# Tuning a nanobody against a DUF6673 protein

The target is a DUF6673 family protein from Fournierella sp., possibly a single domain of it.

Target sequence: MLDIHGVQIDFDITCPQDLRRYRSAGEKMKSAAQDICEPPDGTASDEAFDQYVAFIETQCRLATDFIDEAFGEGVCDQLLGPKTSLEKLLDLCDEIGRAVEQQGSQLEIKLTRYKPNRTTRRAKV

Starting nanobody: EVQLVESGGGLVQAGGSLRLSCVASGIDIGDARLAWYRQPPGNERDWVATINKDRSSEADSVKGRFTVSRDNAKNTLYLQMNSLEPEDTATYYCWDRIGSIWGQGTLVTVSS

Structure prediction before any mutation:
Amino acid sequence: MLDIHGVQIDFDITCPQDLRRYRSAGEKMKSAAQDICEPPDGTASDEAFDQYVAFIETQCRLATDFIDEAFGEGVCDQLLGPKTSLEKLLDLCDEIGRAVEQQGSQLEIKLTRYKPNRTTRRAKV
Amino acid sequence: EVQLVESGGGLVQAGGSLRLSCVASGIDIGDARLAWYRQPPGNERDWVATINKDRSSEADSVKGRFTVSRDNAKNTLYLQMNSLEPEDTATYYCWDRIGSIWGQGTLVTVSS
């Protein structure tokens, strides 16, 4: 379980299904991001402003889809409420990512203590 | 242009049921990120329920009593509210997260 601001997220890095879901969601987001052009200077014209807004909306969609696919439907609603902000979505991704990394570090420590041999050093897979 | 129009609100006795509708236009609800929120009198808007494809998630305060569903042919999102309590009194809104589009809201009043 992850605890993000009191919200319990059913994720366990030692659960193969959760790991596959996390990786699959991350790969989808990375692939979709490769097709996105850099944003225009939104102050250059009305058309550039509209393109900048569409860029921001696309980024918000990618982040929202990643979070909800990897960690569960409704997580964005529970943690961020009804305002959509790219900054807040990216901050949430970073916060969840750090919590997941902490699970991985704890697993590595436990494996080292329990069986101190070279096979336990593969936990980063 | 995206529009969301809620309907189905009204006055209902505690223990009763009510079904809310949100008709969307300008988007396909199968592709949208739509949710139900509610605003109790004098309070902020609270999340109620979300449906994505065939999966749903409801706030703990309404879980087991409220069910969110959709009809793609009518481009309509529904909220079935059962076992209503006075604490459920609020204006209920349909919301599109990505476009930040709200409907006008529909008032639900639950009397004891």

The site combines helical target residues, including E57, R61, T64, D65, D68, E69 and D77, with loop residues E73, G74 and G81 to T84. Numbering is sequential along each chain, with no antibody scheme. All structures and effects here are computed, and none has been confirmed by experiment.

Each candidate makes replacements in the nanobody and is compared with the reference, the best design so far. Initially, binder Y37, T50 and R97 bond to target D77, while framework tryptophans rest against the surrounding surface.

## 1. What does R33→E/A35→S/R55→Q do in CDR1 and CDR2?

Prediction: binding is much weaker, and the candidate finds no reliable placement. The original residues make little contact, but removing arginines and adding a glutamate plausibly suits this acidic site poorly.

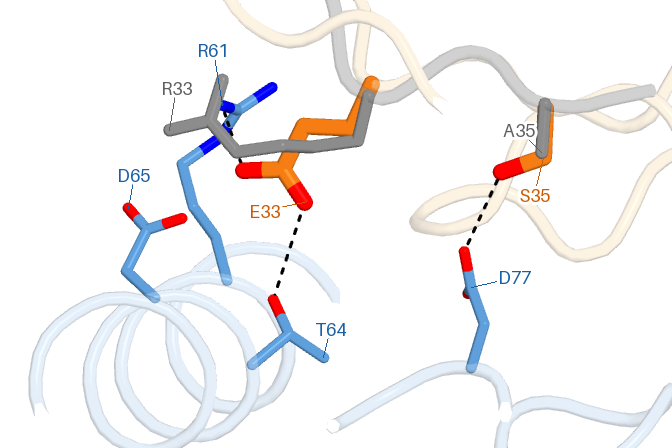
R33→E and A35→S near target R61, T64, D65 and D77, with old side chains gray, new ones orange and target residues blue. The close-ups each come from a single predicted structure, whose polar contacts are dashed; the text follows the consensus of the predictions, so the two can differ.

## 2. How does R33→L/S100→K fare in CDR1 and CDR3?

Prediction: it comes out far behind, with no dependable model of the complex. Binder R33 has no stable partner in the reference and S100 only grazes target T84, so lost contacts do not explain this.

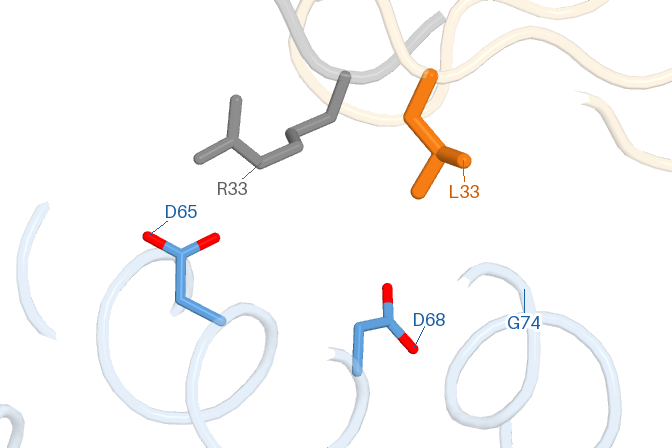
R33→L with target D65, D68 and G74.

## 3. What follows from T50→R/R55→Y in CDR2?

Prediction: the calculation strongly disfavors the pair and settles on no clear arrangement. Binder T50 lies against target E73 and hydrogen-bonds to D77. Arginine has a suitable charge but may be too long for that spot.

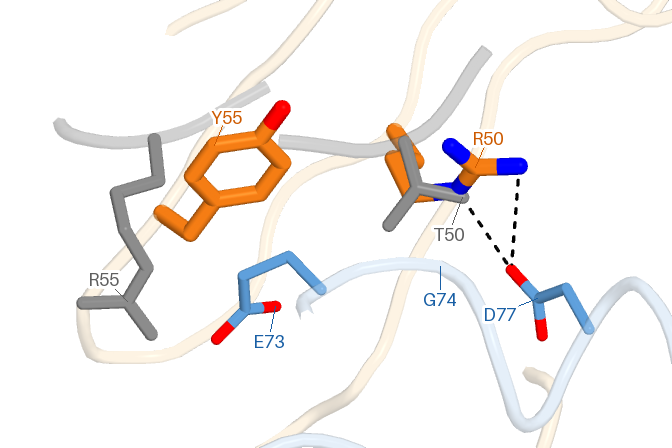
T50→R and R55→Y with target E73, G74 and D77.

## 4. What about R33→S/I98→P in CDR1 and CDR3?

Prediction: binding is reduced, although S33 gains a hydrogen bond to target D68. Binder I98 lies along target E57 and R61, whereas proline meets C60 and R61. Lost positive charge or a stiffer loop could outweigh the gains.

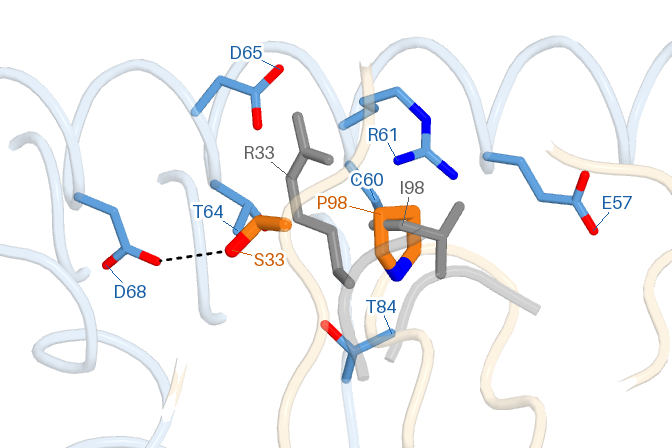
I98→P and R33→S with target E57, C60, R61 and D68.

## 5. How does N52→S/S100→D do in CDR2 and CDR3?

Prediction: binding is improved, and this becomes the reference. Binder N52 only brushes target E73, while the shorter serine hydrogen-bonds to it. D100 gives up a faint touch on target T84, and binder W47 gains a hydrogen bond to target D77. The serine is the likelier contributor, though neither replacement is tested alone.

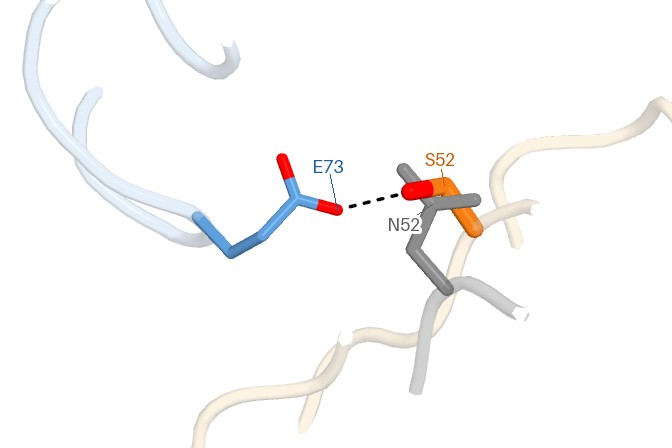
N52→S with target E73.

## 6. What does R33→N/S57→R do in CDR1 and CDR2?

Prediction: the modelled interaction gets much weaker, and its geometry is uncertain. In the new reference, binder R33 forms salt bridges with target D65, D68 and E73, which neutral asparagine cannot make. Arginine may also be too bulky where binder S57 hydrogen-bonds to the backbone of target E73.

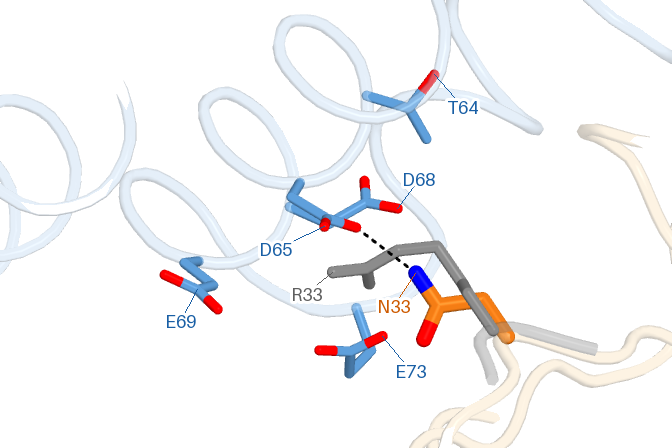
R33→N with target D65, D68 and E73.

## 7. What comes of D54→R/R55→G/G99→K in CDR2 and CDR3?

Prediction: the candidate comes out ahead and takes over as the reference. Binder D54 has no stable partner, but R54 lies along target D65 and E69 and forms salt bridges with D65, D68 and E73. Binder R55 contributes little contact, so glycine sacrifices little. K99 pairs with target E57, which glycine only skims.

Binder R33 meanwhile trades target D65 and E73 for T64 and D77, keeping D68. Better placement of positive charge probably explains the gain.

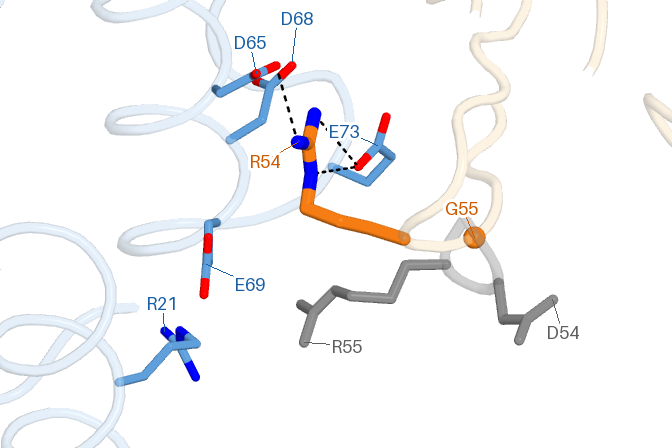
D54→R and R55→G with target D65, D68, E69 and E73.

## 8. How does G55→N/R97→N/K99→F fare in CDR2 and CDR3?

Prediction: binding is far weaker, with no trustworthy placement. Binder R97 pairs with target D77 and hydrogen-bonds to the backbone of G81 and K83. Asparagine lacks that reach and charge, and phenylalanine cannot replace the K99 salt bridge to target E57.

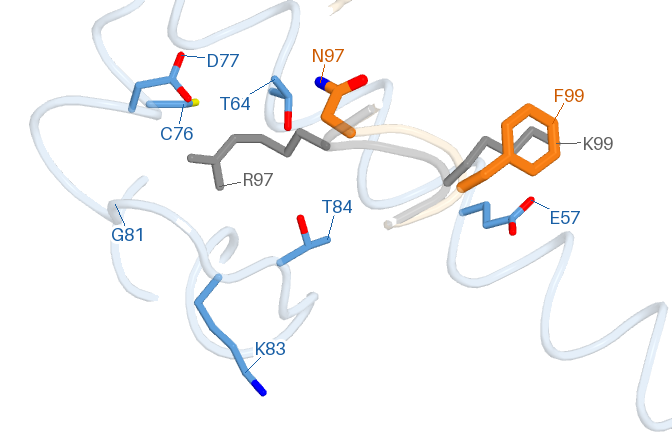
R97→N and K99→F, laid onto the reference pose, with target E57, D77, G81 and K83.

## 9. What happens with S52→T/R54→Y/S56→T in CDR2?

Prediction: this candidate falls well behind. T52 keeps the hydrogen bond to target E73, and position 56 stays peripheral. Y54, however, only grazes target E69 and E73, making the loss of the arginine's salt bridges the likely cause.

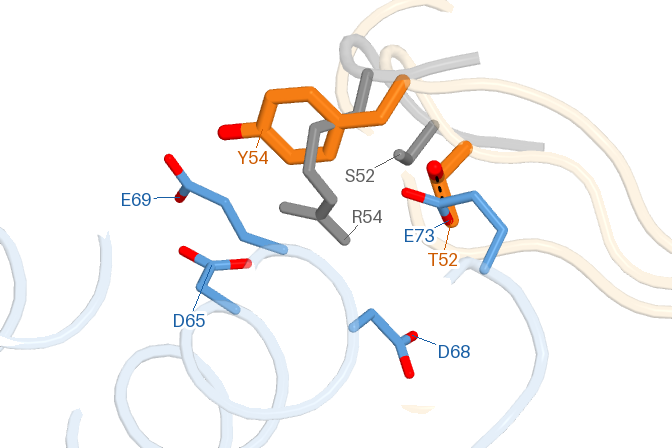
R54→Y and S52→T with target D65, D68, E69 and E73.

## 10. And with G55→K/S56→T/E58→Y, also in CDR2?

Prediction: binding is sharply reduced. K55 now rests against target E73, while positions 56 and 58 remain marginal. Elsewhere, binder R54 loses its bridge to target D65, and R33 swaps D77 for D65 and E73. The extra positive charge may come at the price of displacing the arginines.

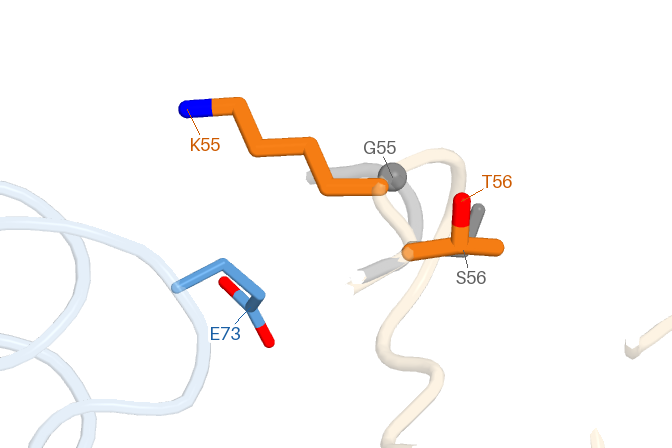
G55→K and S56→T with target E73.

## 11. What does R54→D/G55→K/R97→F do in CDR2 and CDR3?

Prediction: the modelled interaction weakens greatly. D54 loses the arginine's hold on the acidic patch, and K55 merely leans on target E73. F97 nestles against target T64, C76, T84 and L89, but this added packing apparently cannot offset the missing salt bridges, including that to D77.

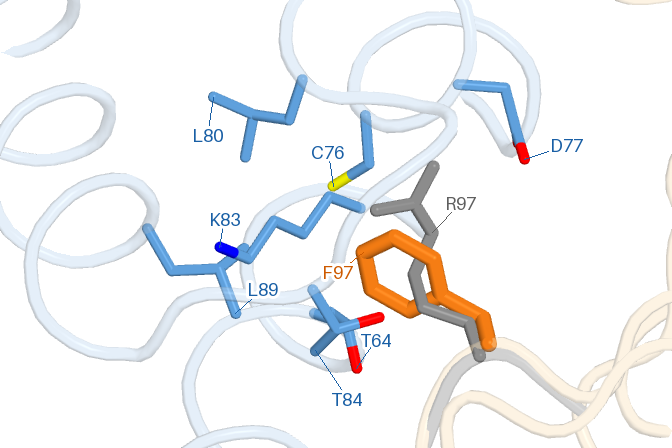
R97→F with target T64, C76, D77, T84 and L89.

## 12. How does R54→W/S56→H/R97→M do in the same loops?

Prediction: it is heavily disfavored, and no convincing complex emerges. Tryptophan and methionine offer bulk but no charge, so neither can reproduce the salt bridges of binder R54 and R97. The original S56 hardly meets the target.

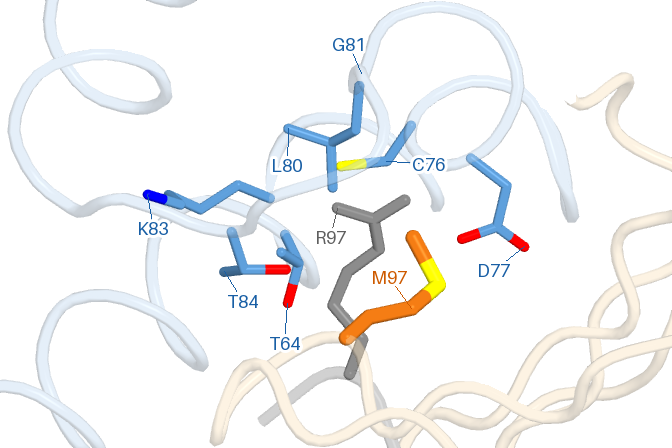
R97→M with target C76, D77, G81 and K83.

## 13. What follows from R33→Y/I98→D in CDR1 and CDR3?

Prediction: binding is much weaker. Y33 still reaches target D68 and D77, but hydrogen bonds replace the salt bridges. D98 pairs with target R61 while giving up the isoleucine's contact with E57 and T64. Both replacements make the binder more negative, probably a liability here.

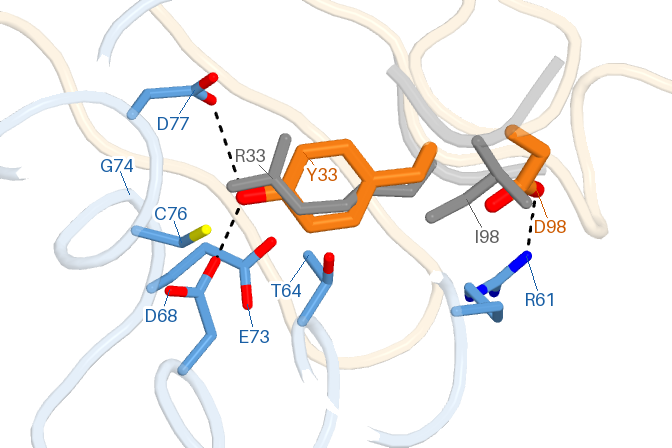
R33→Y and I98→D with target R61, T64, D68 and D77.

## 14. What about I51→L/R54→K in CDR2?

Prediction: the pair comes out far behind. Neither new residue holds a target contact, and binder R33 loses its bridges to target D68 and D77. Charge alone may be insufficient at 54, since arginine's broad tip can engage several carboxylates. The leucine could also shift the loop.

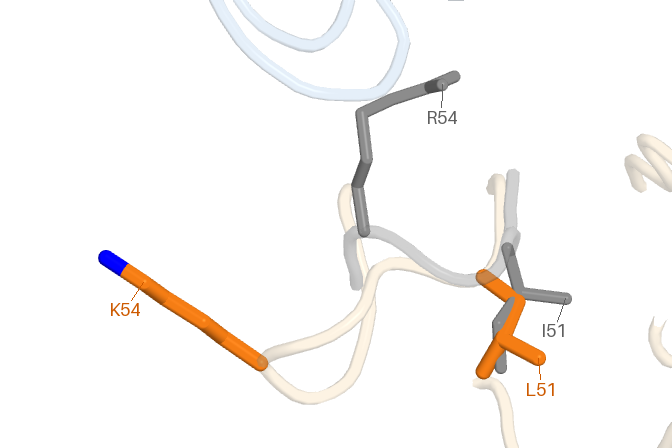
R54→K and I51→L, with the reference binder laid onto the new pose and no target residue close enough to draw.

## 15. How does S57→N/K99→M fare in CDR2 and CDR3?

Prediction: binding is essentially unchanged, so the reference stays. N57 preserves the serine's hydrogen bond to the backbone of target E73. M99 loses the salt bridge to target E57, suggesting that this bridge is dispensable, unless the asparagine compensates.

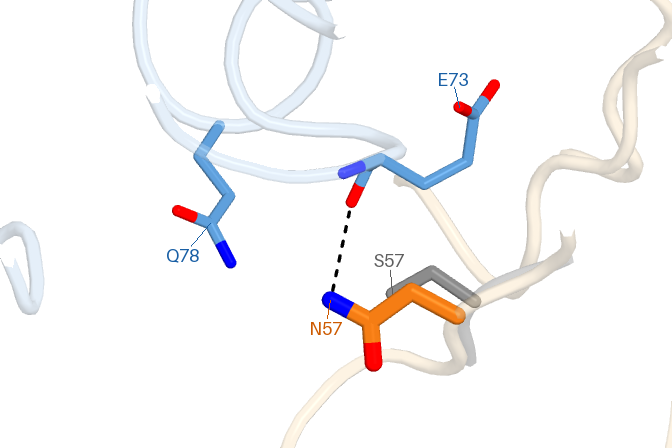
S57→N with target E73 and Q78.

## 16. What does G55→L/S57→G do in CDR2?

Prediction: the calculation strongly disfavors it. L55 gains contact with target E69 and E73, but G57 loses the hydrogen bond to the E73 backbone. Binder R33 also lets go of target D77, and binder Y37 of target G81, suggesting a wider shift in fit.

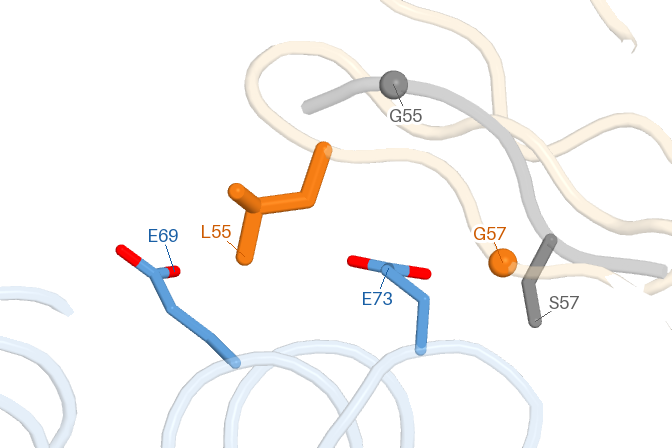
G55→L and S57→G with target E69 and E73.

## 17. What comes of R33→Y/R54→Q/R97→S across the CDRs?

Prediction: binding is greatly reduced, with no credible docking geometry. These neutral side chains can donate hydrogen bonds but cannot restore the arginines' salt bridges to target D65, D68, E73 and D77.

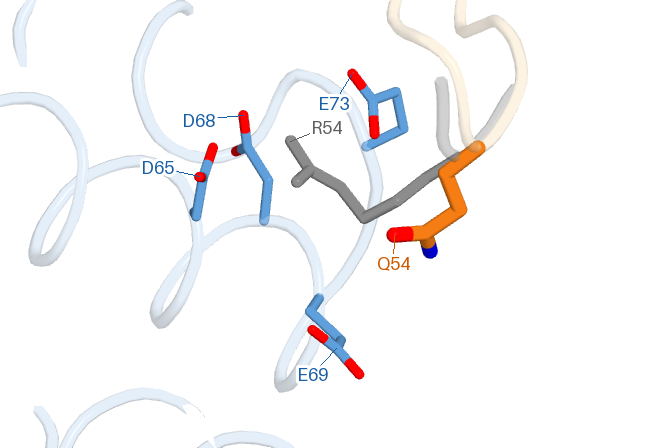
R54→Q, laid onto the reference pose, with target D65, D68, E69 and E73.

## What the predictions favor

The best design is candidate 7, carrying N52→S/D54→R/R55→G/G99→K/S100→D. Its predicted binding is much stronger than the starting nanobody's, and its interface is modelled with confidence.

Final nanobody: EVQLVESGGGLVQAGGSLRLSCVASGIDIGDARLAWYRQPPGNERDWVATISKRGSSEADSVKGRFTVSRDNAKNTLYLQMNSLEPEDTATYYCWDRIKDIWGQGTLVTVSS

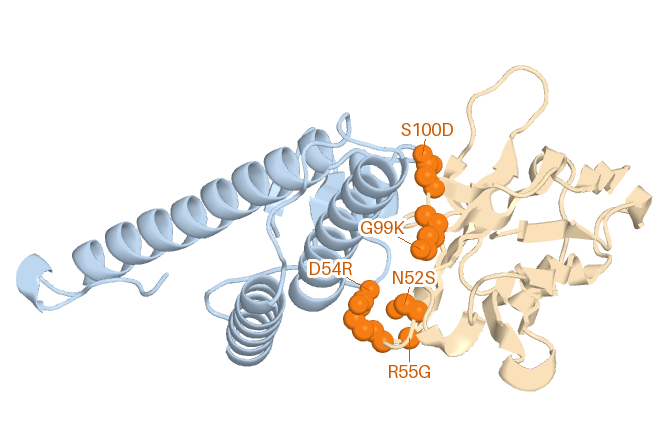
The final complex, with the target pale blue, the binder pale orange and side chains that differ from the start as orange spheres.

The predictions favor binder arginines at 33, 54 and 97. R33 spans target D68 and D77, R54 engages D65, D68 and E73, and R97 links D77 to the backbone of the following loop. Every candidate replacing one falls behind, though always with other replacements present.

Compact polar side chains suit binder 50, 52 and 57, where they hydrogen-bond to target D77 and E73. Binder I98 supplies nonpolar contact along the helix, while 99 appears more tolerant. Binder Y37, W47, W95 and W102, never varied here, cover the surface from target G74 to K83.

The calculations argue against trading those arginines for neutral or acidic residues, assuming lysine can stand in at 54, or crowding CDR2 with larger side chains at 50 and 55.